# Design review: a nanobody against a DUF861 protein

The starting design is a 122-residue nanobody directed at a DUF861 domain-containing protein from Pseudomonadota.

Target sequence: MAIENLKGAAAIPSDALEDRGTVDIPLSDPPCTLRGLTKAIVGRDDVQTGVWECSPGRFRRNNPHGEFMHFLSGECTFTSDEGEVLNIQGGDTLFFSPNTEGVWDVHTTVRKVYVLV

Starting nanobody: QVQLQESGGGLVQAGGSLRLSCAKSGRRVIIFKIGWFRQAPGKEREFVAAIRLSGDRTNYADSVKGRFTILRDKGMNTAYLQMNSLEPEDTAVYYCAANQKETTNLNAYDFWGQGTQVTVSS

In silico complex, binder last:
């Protein structure tokens, strides 16, 4: 299929997203849980898109690939290892370069659409 | 064309050490996890170790825990398996593998290397 459609991404029921377990480096208990939906593009292994959802809590994460993110809902704070603090809510768009590292503090369940580049 | 290439295998005496390398070549691909597997003659391929790139979180088979260490270059071009205190039971062809999707399935891998022989003499 040449077109990948994420129709109604904000409206997908959470239980229709795939269970992705918990974050790799939790900083809170219980750990944040992840759910998601991945859309691969035929013939393009260097790009992925999808939906990512994360429950409240704190965790450390390395984003190994460049990543465009558009948040659909929820509120969180990202503090980079270099000290930049981003306060994020639904409607916000971020671009991360490869290997951006830092701490996420998720205040209410967040959902984003993303493209890995 | 994406290729995974293992190196560093060979013959070693029991109690010795080897370091395997896994290099990725070809076009860039999205990767979330790199793993090592092994297969002895007449046996099924078995999990050895994995590293998830979002936090460098590692997992090990019980049979190698404390003896083997998986590492990676942050540039994601090379992963390593440091094997210490080798035993004859570690004799196998060792394969590296990579996974393109974030998943809870420890056995889900999309790309596989050709393997490198490790032989541990008693």

Numbering is sequential along each chain, not by an antibody scheme. All structures and effects on binding here are computed rather than measured.

The nanobody's CDR1 lies against the target's Asp45 to Gln48, His65, Leu116 and Val117. CDR2 spans target Asp24, Arg61, Asn62 and Pro64, while CDR3 reaches target Asp45, Gln48 and Arg61. Every swap is made in the nanobody, on the best design so far, called the baseline.

## 1. Positions 27 and 57

Arginine 27 goes to tyrosine and arginine 57 to alanine. The former makes a salt bridge with target Asp45, and the latter rests against target Asp24. Judged against the baseline, the pair confers essentially no change in predicted binding, and the baseline stays. Neither replacement keeps a steady contact, so both arginines appear dispensable, though new contacts from binder Phe32 and Gly55 may compensate.

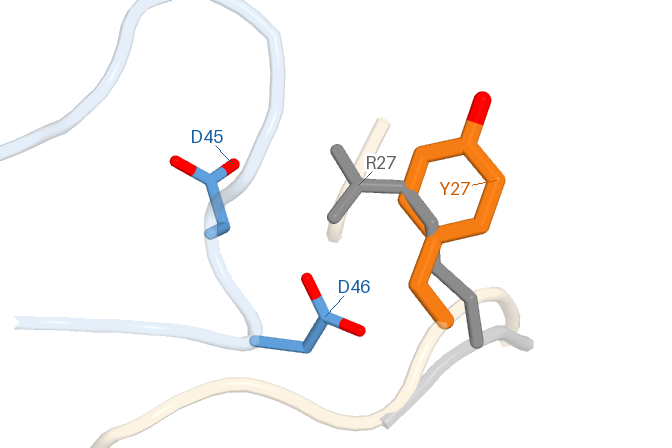
Arginine 27 to tyrosine near target Asp45 and Asp46, with the old side chain gray, the new one orange and target residues blue. Here and below, any dashes link polar atoms that lie close in one sampled model; some don't hold up in repeat predictions, and the text doesn't count them.

## 2. Positions 30, 57 and 100

The swaps are isoleucine 30 to aspartate, arginine 57 to tyrosine and glutamine 100 to lysine. Ile30 nestles among target Asp46, Val47, Gln48, His65 and Leu116; Arg57 meets target Asp24; Gln100 hydrogen-bonds to target Asp45 and Gln48. Together they are a large predicted setback and are dropped. No reliable pose emerges. Burying a carboxylate beside the target's aspartates is a plausible cause, but is not tested alone.

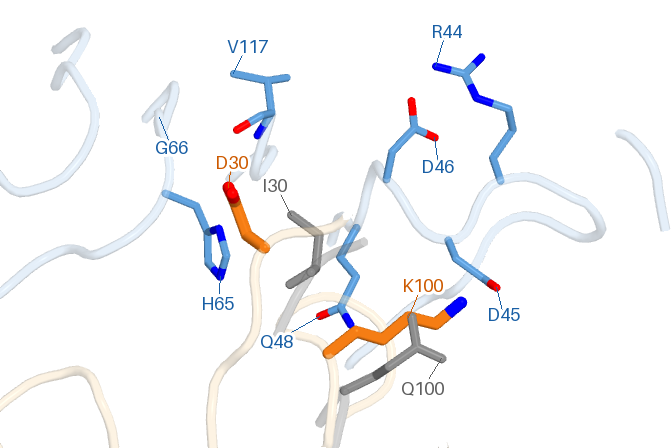
Isoleucine 30 to aspartate and glutamine 100 to lysine, overlaid on the baseline pose near target Asp45, Asp46, Gln48 and His65.

## 3. Positions 55 and 103

Glycine 55, which grazes target Asp24 and Ile25, becomes arginine, and threonine 103, without a steady contact, becomes serine. In this variant the modelled hold on the target is far weaker, so neither is kept. The binder's placement is uncertain, leaving no contacts to explain the loss. Glycine may allow a turn that larger residues strain.

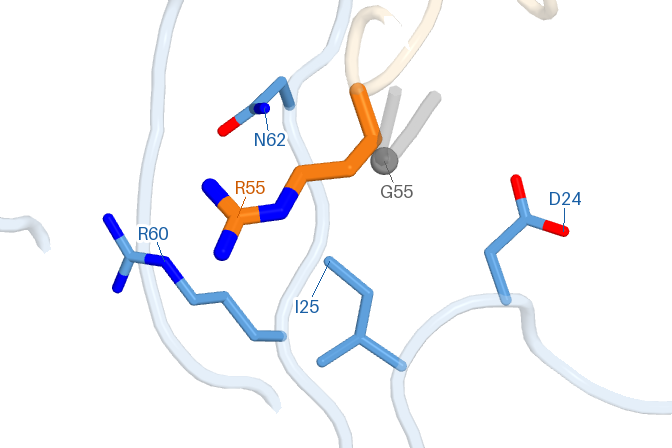
Glycine 55 to arginine near target Asp24, Ile25, Arg60 and Asn62.

## 4. Positions 54, 55 and 111

This trial changes serine 54 to threonine, glycine 55 to arginine and phenylalanine 111 to lysine. Ser54 hydrogen-bonds to target Asp24 and Asn62, Gly55 skims target Asp24 and Ile25, and Phe111 brushes target Asp45. The swaps make predicted binding weaker and are set aside. Thr54 preserves the serine's bonds, Arg55 leans on target Ile25, and Lys111 has no steady partner. Arg55 is again a suspect, although this time the complex keeps a pose.

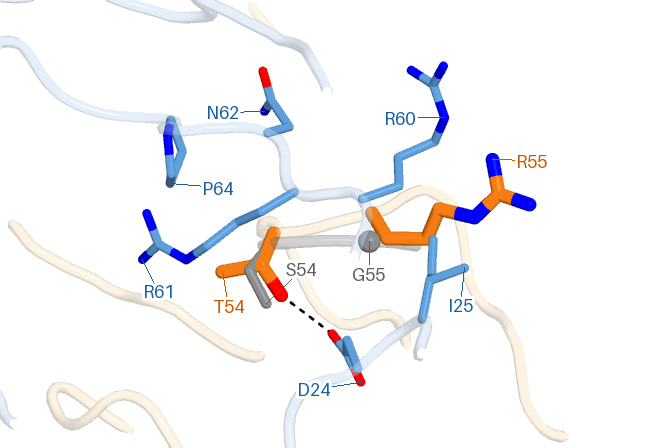
Serine 54 to threonine and glycine 55 to arginine near target Asp24, Ile25, Arg61 and Asn62.

## 5. Positions 27, 52 and 53

Arginine 27 becomes threonine, arginine 52 lysine and leucine 53 arginine. The original arginines pair with target Asp45 and Asp24 respectively, while Leu53 covers target Pro64. The computed effect is strongly detrimental, and the baseline stands. No dependable pose results. Since Arg27 proved replaceable earlier, the CDR2 swaps are likelier causes, perhaps through placing a charge against the nonpolar proline.

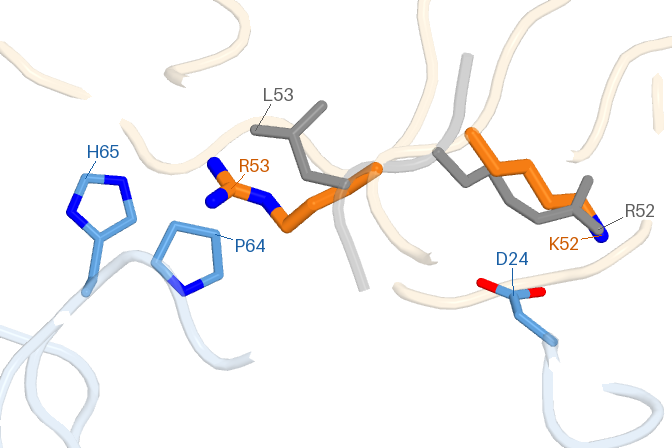
Leucine 53 to arginine and arginine 52 to lysine near target Asp24, Pro64 and His65.

## 6. Positions 100 and 111

Glutamine 100 goes to tyrosine and phenylalanine 111 to asparagine. The glutamine bonds to the backbone of target Asp45, which the phenylalanine lightly touches. Against the baseline, the pair confers diminished predicted binding and is discarded. Tyr100 retains only a main-chain bond to target Gln48, and Asn111 makes no steady contact. Loosening around target Asp45 may explain the decline.

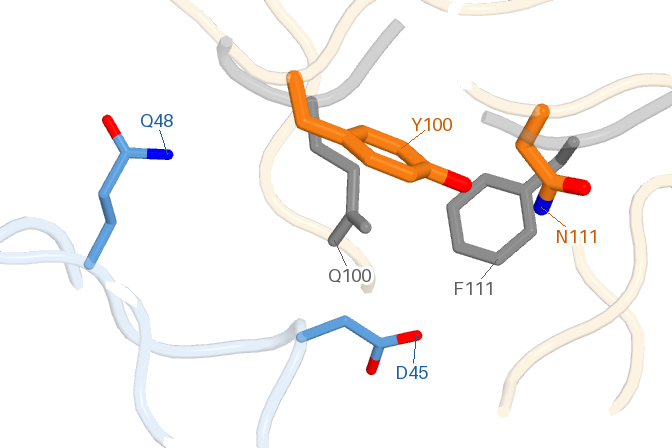
Glutamine 100 to tyrosine and phenylalanine 111 to asparagine near target Asp45 and Gln48.

## 7. Positions 28 and 111

Arginine 28, bonded to the backbones of target Asp46 and Val117, becomes lysine. Phenylalanine 111, at the edge of target Asp45, becomes tryptophan. The change is about neutral for predicted binding and is not adopted. Lys28 keeps the bond to target Val117, and Trp111 lies more fully against target Asp45. Preserving the charge and the aromatic character seems sufficient.

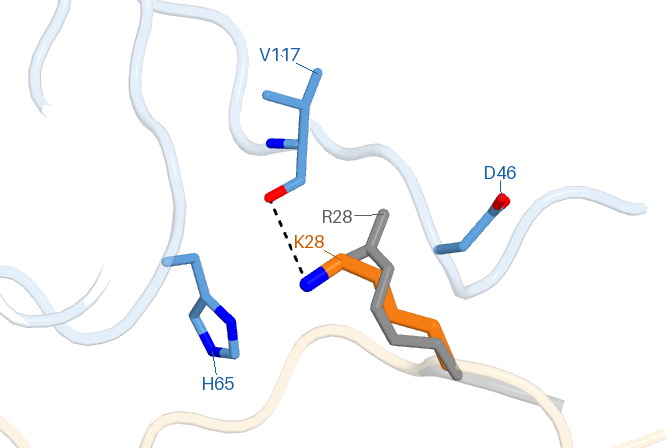
Arginine 28 to lysine near target Asp46, His65 and Val117.

## 8. Positions 57 and 100

The swaps are arginine 57 to asparagine and glutamine 100 to arginine. Arg57 lies against target Asp24, and Gln100 bonds to target Asp45 and Gln48. This variant's predicted hold is stronger, and it becomes the baseline. Asn57 stays beside target Asp24, while Arg100 lies along target Asp45 and adds a bond to the backbone of target Val47. A guanidinium group plausibly suits this acidic, carbonyl-lined loop, though the swaps share the credit.

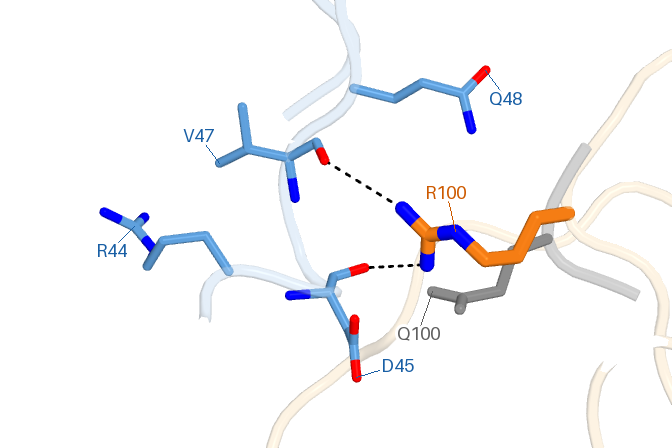
Glutamine 100 to arginine near target Arg44, Asp45, Val47 and Gln48.

## 9. Positions 29 and 54

Valine 29, against target Asp45, goes to isoleucine. Serine 54, now bonded to target Arg61 and Asn62, goes to threonine. The pair makes modelled binding stronger and is carried forward. Ile29 keeps its contact, while Thr54 restores a bond to target Asp24 and reaches target Pro64. Slightly fuller side chains may fit more snugly, which suggests that threonine's companions caused the loss in trial 4.

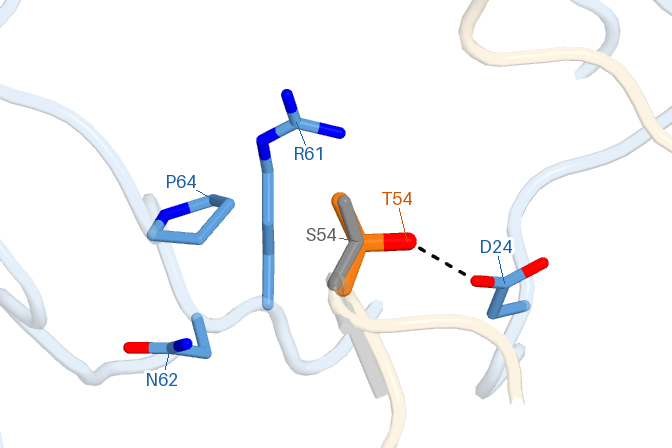
Serine 54 to threonine near target Asp24, Arg61, Asn62 and Pro64.

## 10. Positions 100, 102 and 103

Arginine 100 becomes threonine, glutamate 102 glycine and threonine 103 glutamate. Arg100 grips target Asp45, Val47 and Gln48; Glu102 engages target Leu34, Trp52 and Arg61; Thr103 bonds to the backbone of target Arg20. The predicted effect is detrimental, so the baseline remains. Thr100 only brushes target Gln48, and Gly102 loses its partners. A new salt bridge from Glu103 to target Arg20 apparently cannot repay those losses.

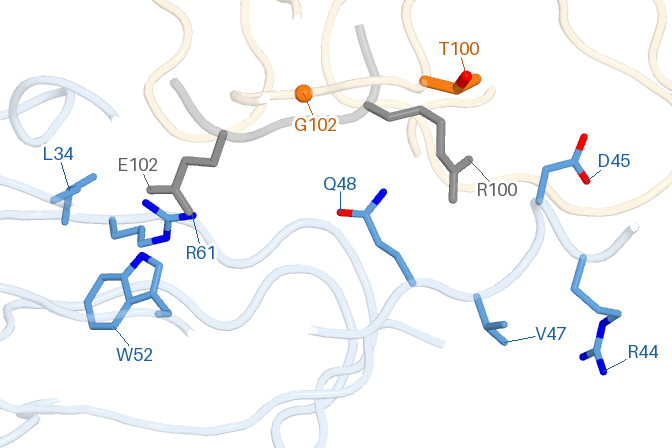
Arginine 100 to threonine and glutamate 102 to glycine near target Leu34, Asp45, Gln48, Trp52 and Arg61.

## 11. Positions 99, 104 and 105

This trial changes asparagine 99 to glycine, threonine 104 to serine and asparagine 105 to aspartate. Asn99 has no steady contact, Thr104 bonds to the backbones of target Arg20 and Thr22, and Asn105 bonds to target Asp19. Judged against the baseline, the set confers improved predicted binding and replaces it. Ser104 keeps the threonine's bonds, Gly99 remains out of contact, and Asp105 lets go of target Asp19. These contacts do not explain the gain, though CDR2 also shifts, with binder Arg52 trading its salt bridge for a bond to target Thr22.

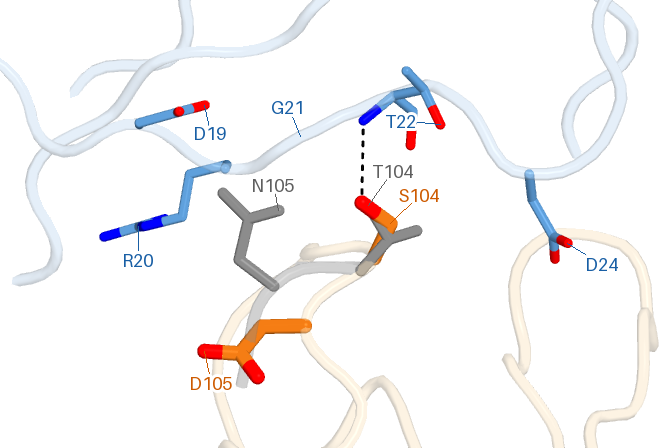
Threonine 104 to serine and asparagine 105 to aspartate near target Asp19, Arg20 and Thr22.

## 12. Positions 27, 31 and 57

Arginine 27 goes to asparagine, isoleucine 31 to proline and asparagine 57 to serine. Arg27 now just grazes target Arg44 and Asp46, the Ile31 backbone bonds to target His65, and Asn57 bonds to target Asp24. The swaps are a large setback for computed binding and are dropped. No trustworthy pose is found. Proline, which lacks an amide hydrogen and restricts the backbone, may distort CDR1.

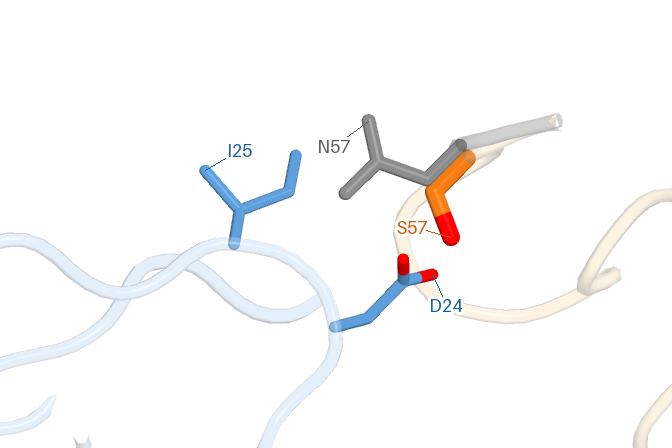
Asparagine 57 to serine, overlaid on the baseline pose near target Asp24 and Ile25.

## 13. Positions 32 and 104

Phenylalanine 32, against target Pro64, His65 and Leu116, becomes isoleucine. Serine 104, bonded to target Arg20 and Thr22, becomes asparagine. The variant's expected hold is weaker, and it is not kept. Ile32 scarcely reaches the ring's former partners, and Asn104 rests on target Arg20 without either hydrogen bond. Either loss could account for the result.

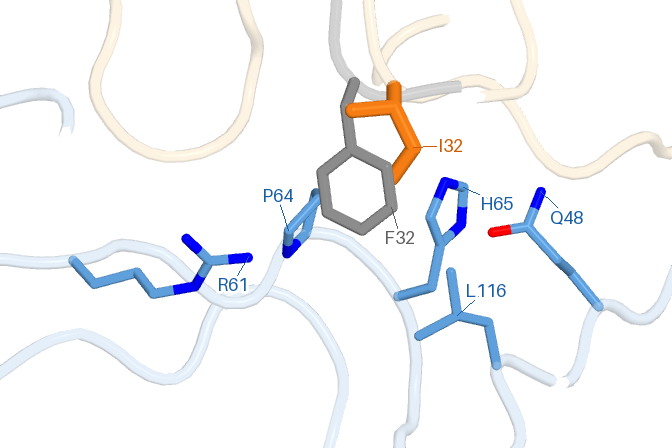
Phenylalanine 32 to isoleucine near target Pro64, His65 and Leu116.

## 14. Positions 31 and 53

The swaps are isoleucine 31 to arginine and leucine 53 to isoleucine. Their backbones bond to target His65 and Asn62 respectively, and Leu53 also covers target Pro64. The pair makes predicted binding far weaker, leaving the baseline in place. With no convincing pose, the cause is unclear. Ile31 may support the loop's shape, or isoleucine's earlier branching may fit poorly at 53.

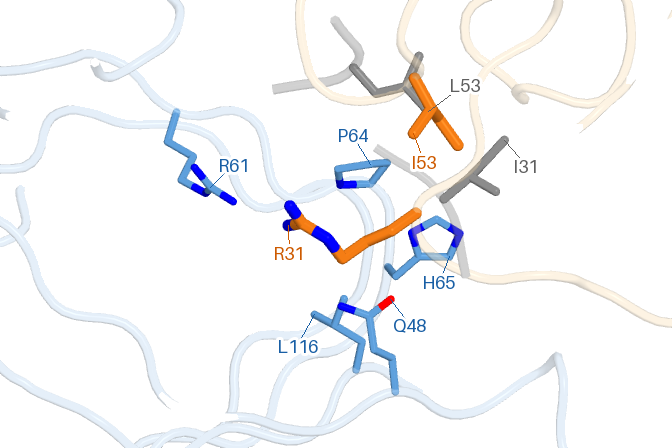
Isoleucine 31 to arginine and leucine 53 to isoleucine near target Arg61, Pro64 and His65.

## 15. Positions 53, 100 and 104

Leucine 53 becomes tryptophan, arginine 100 glycine and serine 104 arginine. Leu53 meets target Asn62 and Pro64, Arg100 holds the target's Asp45 loop, and Ser104 follows target Arg20 and Thr22. The modelled effect is strongly detrimental, and none is retained. Trp53 loses the bond to target Asn62, and Gly100 keeps only the bond to target Gln48. Arg104 gains a salt bridge with target Asp24 but abandons the backbone pairing with target Arg20. The lost hydrogen bonds seem to outweigh the added charge pair.

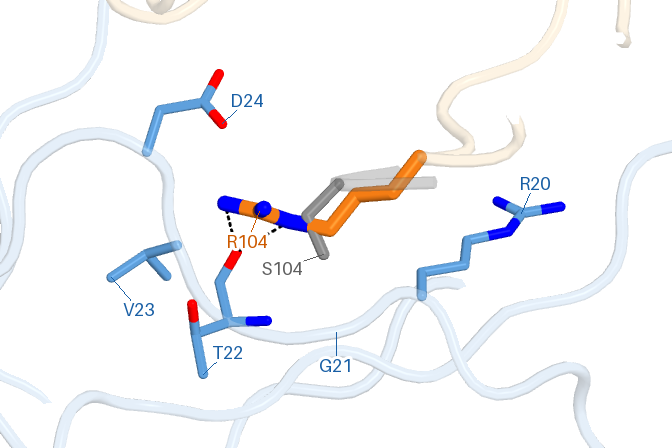
Serine 104 to arginine near target Arg20, Thr22 and Asp24.

## 16. Positions 28 and 102

Arginine 28, bonded to the backbone of target Val117, goes to lysine. Glutamate 102, engaging target Leu34, Trp52 and Arg61, goes to aspartate. The pair confers no appreciable change in predicted binding, so the baseline stays. Lys28 keeps its bond, and Asp102 gives up only target Leu34. The carboxylate appears to matter more than side-chain length.

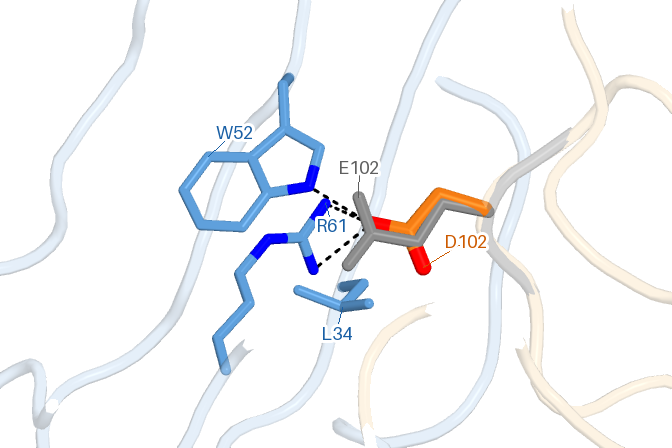
Glutamate 102 to aspartate near target Leu34, Trp52 and Arg61.

## 17. Positions 30 and 55

Isoleucine 30 becomes glutamine and glycine 55 threonine. Ile30 pairs its backbone with target Asp45 and sits among target Val47, His65, Leu116 and Val117; the Gly55 backbone bonds to target Asp24. This is a large predicted setback and is discarded. Gln30 loses the pairing and much of the packing. Thr55 bonds to target Asp24, but binder Thr54 and Asp56 cease to. Both polarity at 30 and bulk at 55 are plausible causes, consistent with earlier trials.

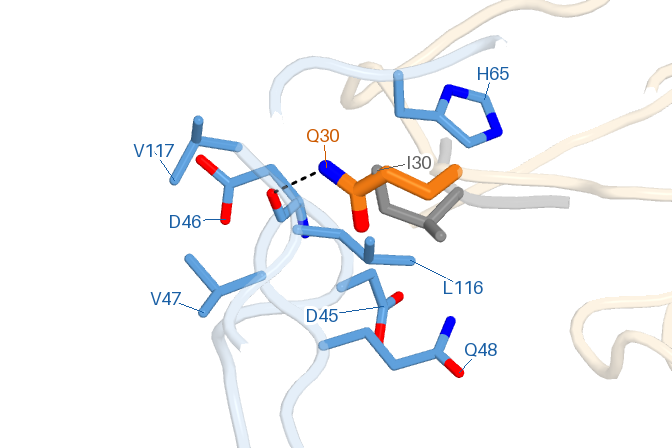
Isoleucine 30 to glutamine near target Asp45, Val47, His65, Leu116 and Val117.

## 18. Positions 53 and 56

Leucine 53, at target Asn62 and Pro64, goes to proline. Aspartate 56, whose backbone bonds to target Asp24, goes to isoleucine. In this variant the predicted hold is far weaker, and the baseline stands. Pro53 keeps the leucine's contacts, while Ile56 has no steady partner and binder Arg52 releases target Thr22. The contacts only partly explain so large a loss; the CDR2 turn may be strained.

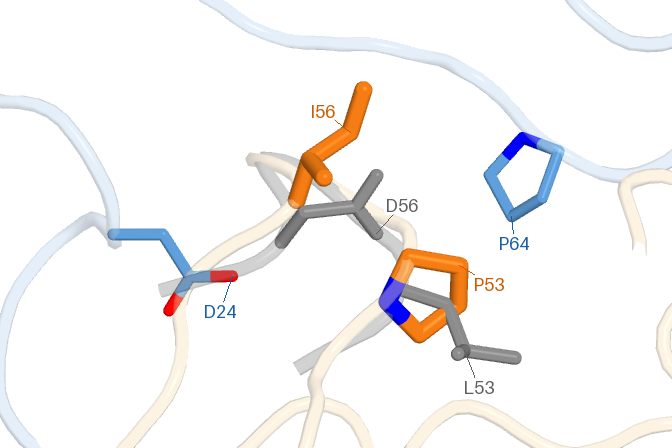
Leucine 53 to proline and aspartate 56 to isoleucine near target Asp24 and Pro64.

## What this target wants

The best design comes from trial 11 and carries Ile29, Thr54, Asn57, Gly99, Arg100, Ser104 and Asp105. Its predicted binding is far better than the starting design's, with a confidently modelled interface.

Final nanobody: QVQLQESGGGLVQAGGSLRLSCAKSGRRIIIFKIGWFRQAPGKEREFVAAIRLTGDNTNYADSVKGRFTILRDKGMNTAYLQMNSLEPEDTAVYYCAAGRKETSDLNAYDFWGQGTQVTVSS

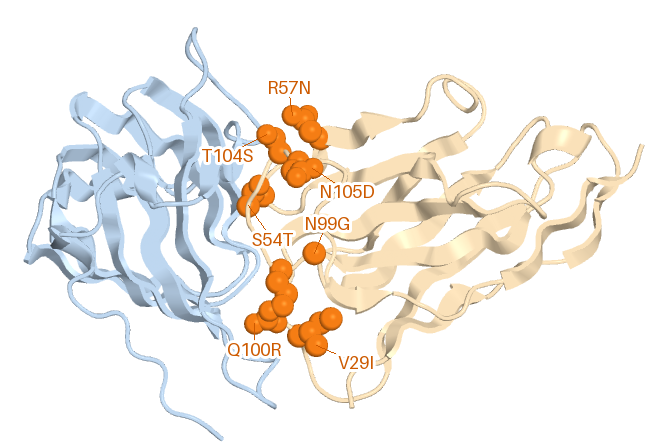
The final complex, with the target pale blue, the binder pale orange and side chains that differ from the start as orange spheres.

Every trial combined swaps, so preferences at single positions are inferences. In CDR1, the predictions favor hydrophobic Ile30 against target Val47 and Leu116, aromatic Phe32 against target Pro64 and His65, and an unchanged Ile31 between them. Position 28 accepts arginine or lysine. In CDR2, they favor Leu53 over target Pro64, a small hydroxyl side chain at 54, and Gly55 and Asp56 presenting their backbones to target Asp24.

In CDR3, they favor arginine at 100 for the target's Asp45 loop, a carboxylate at 102 for target Trp52 and Arg61, and a small hydroxyl residue at 104 along target Arg20 and Thr22. An aromatic residue at 111 also seems preferred.

The predictions argue against polar residues at 30, side chains at 55, replacing Ile31 or Leu53, and giving up backbone hydrogen bonds for a new salt bridge.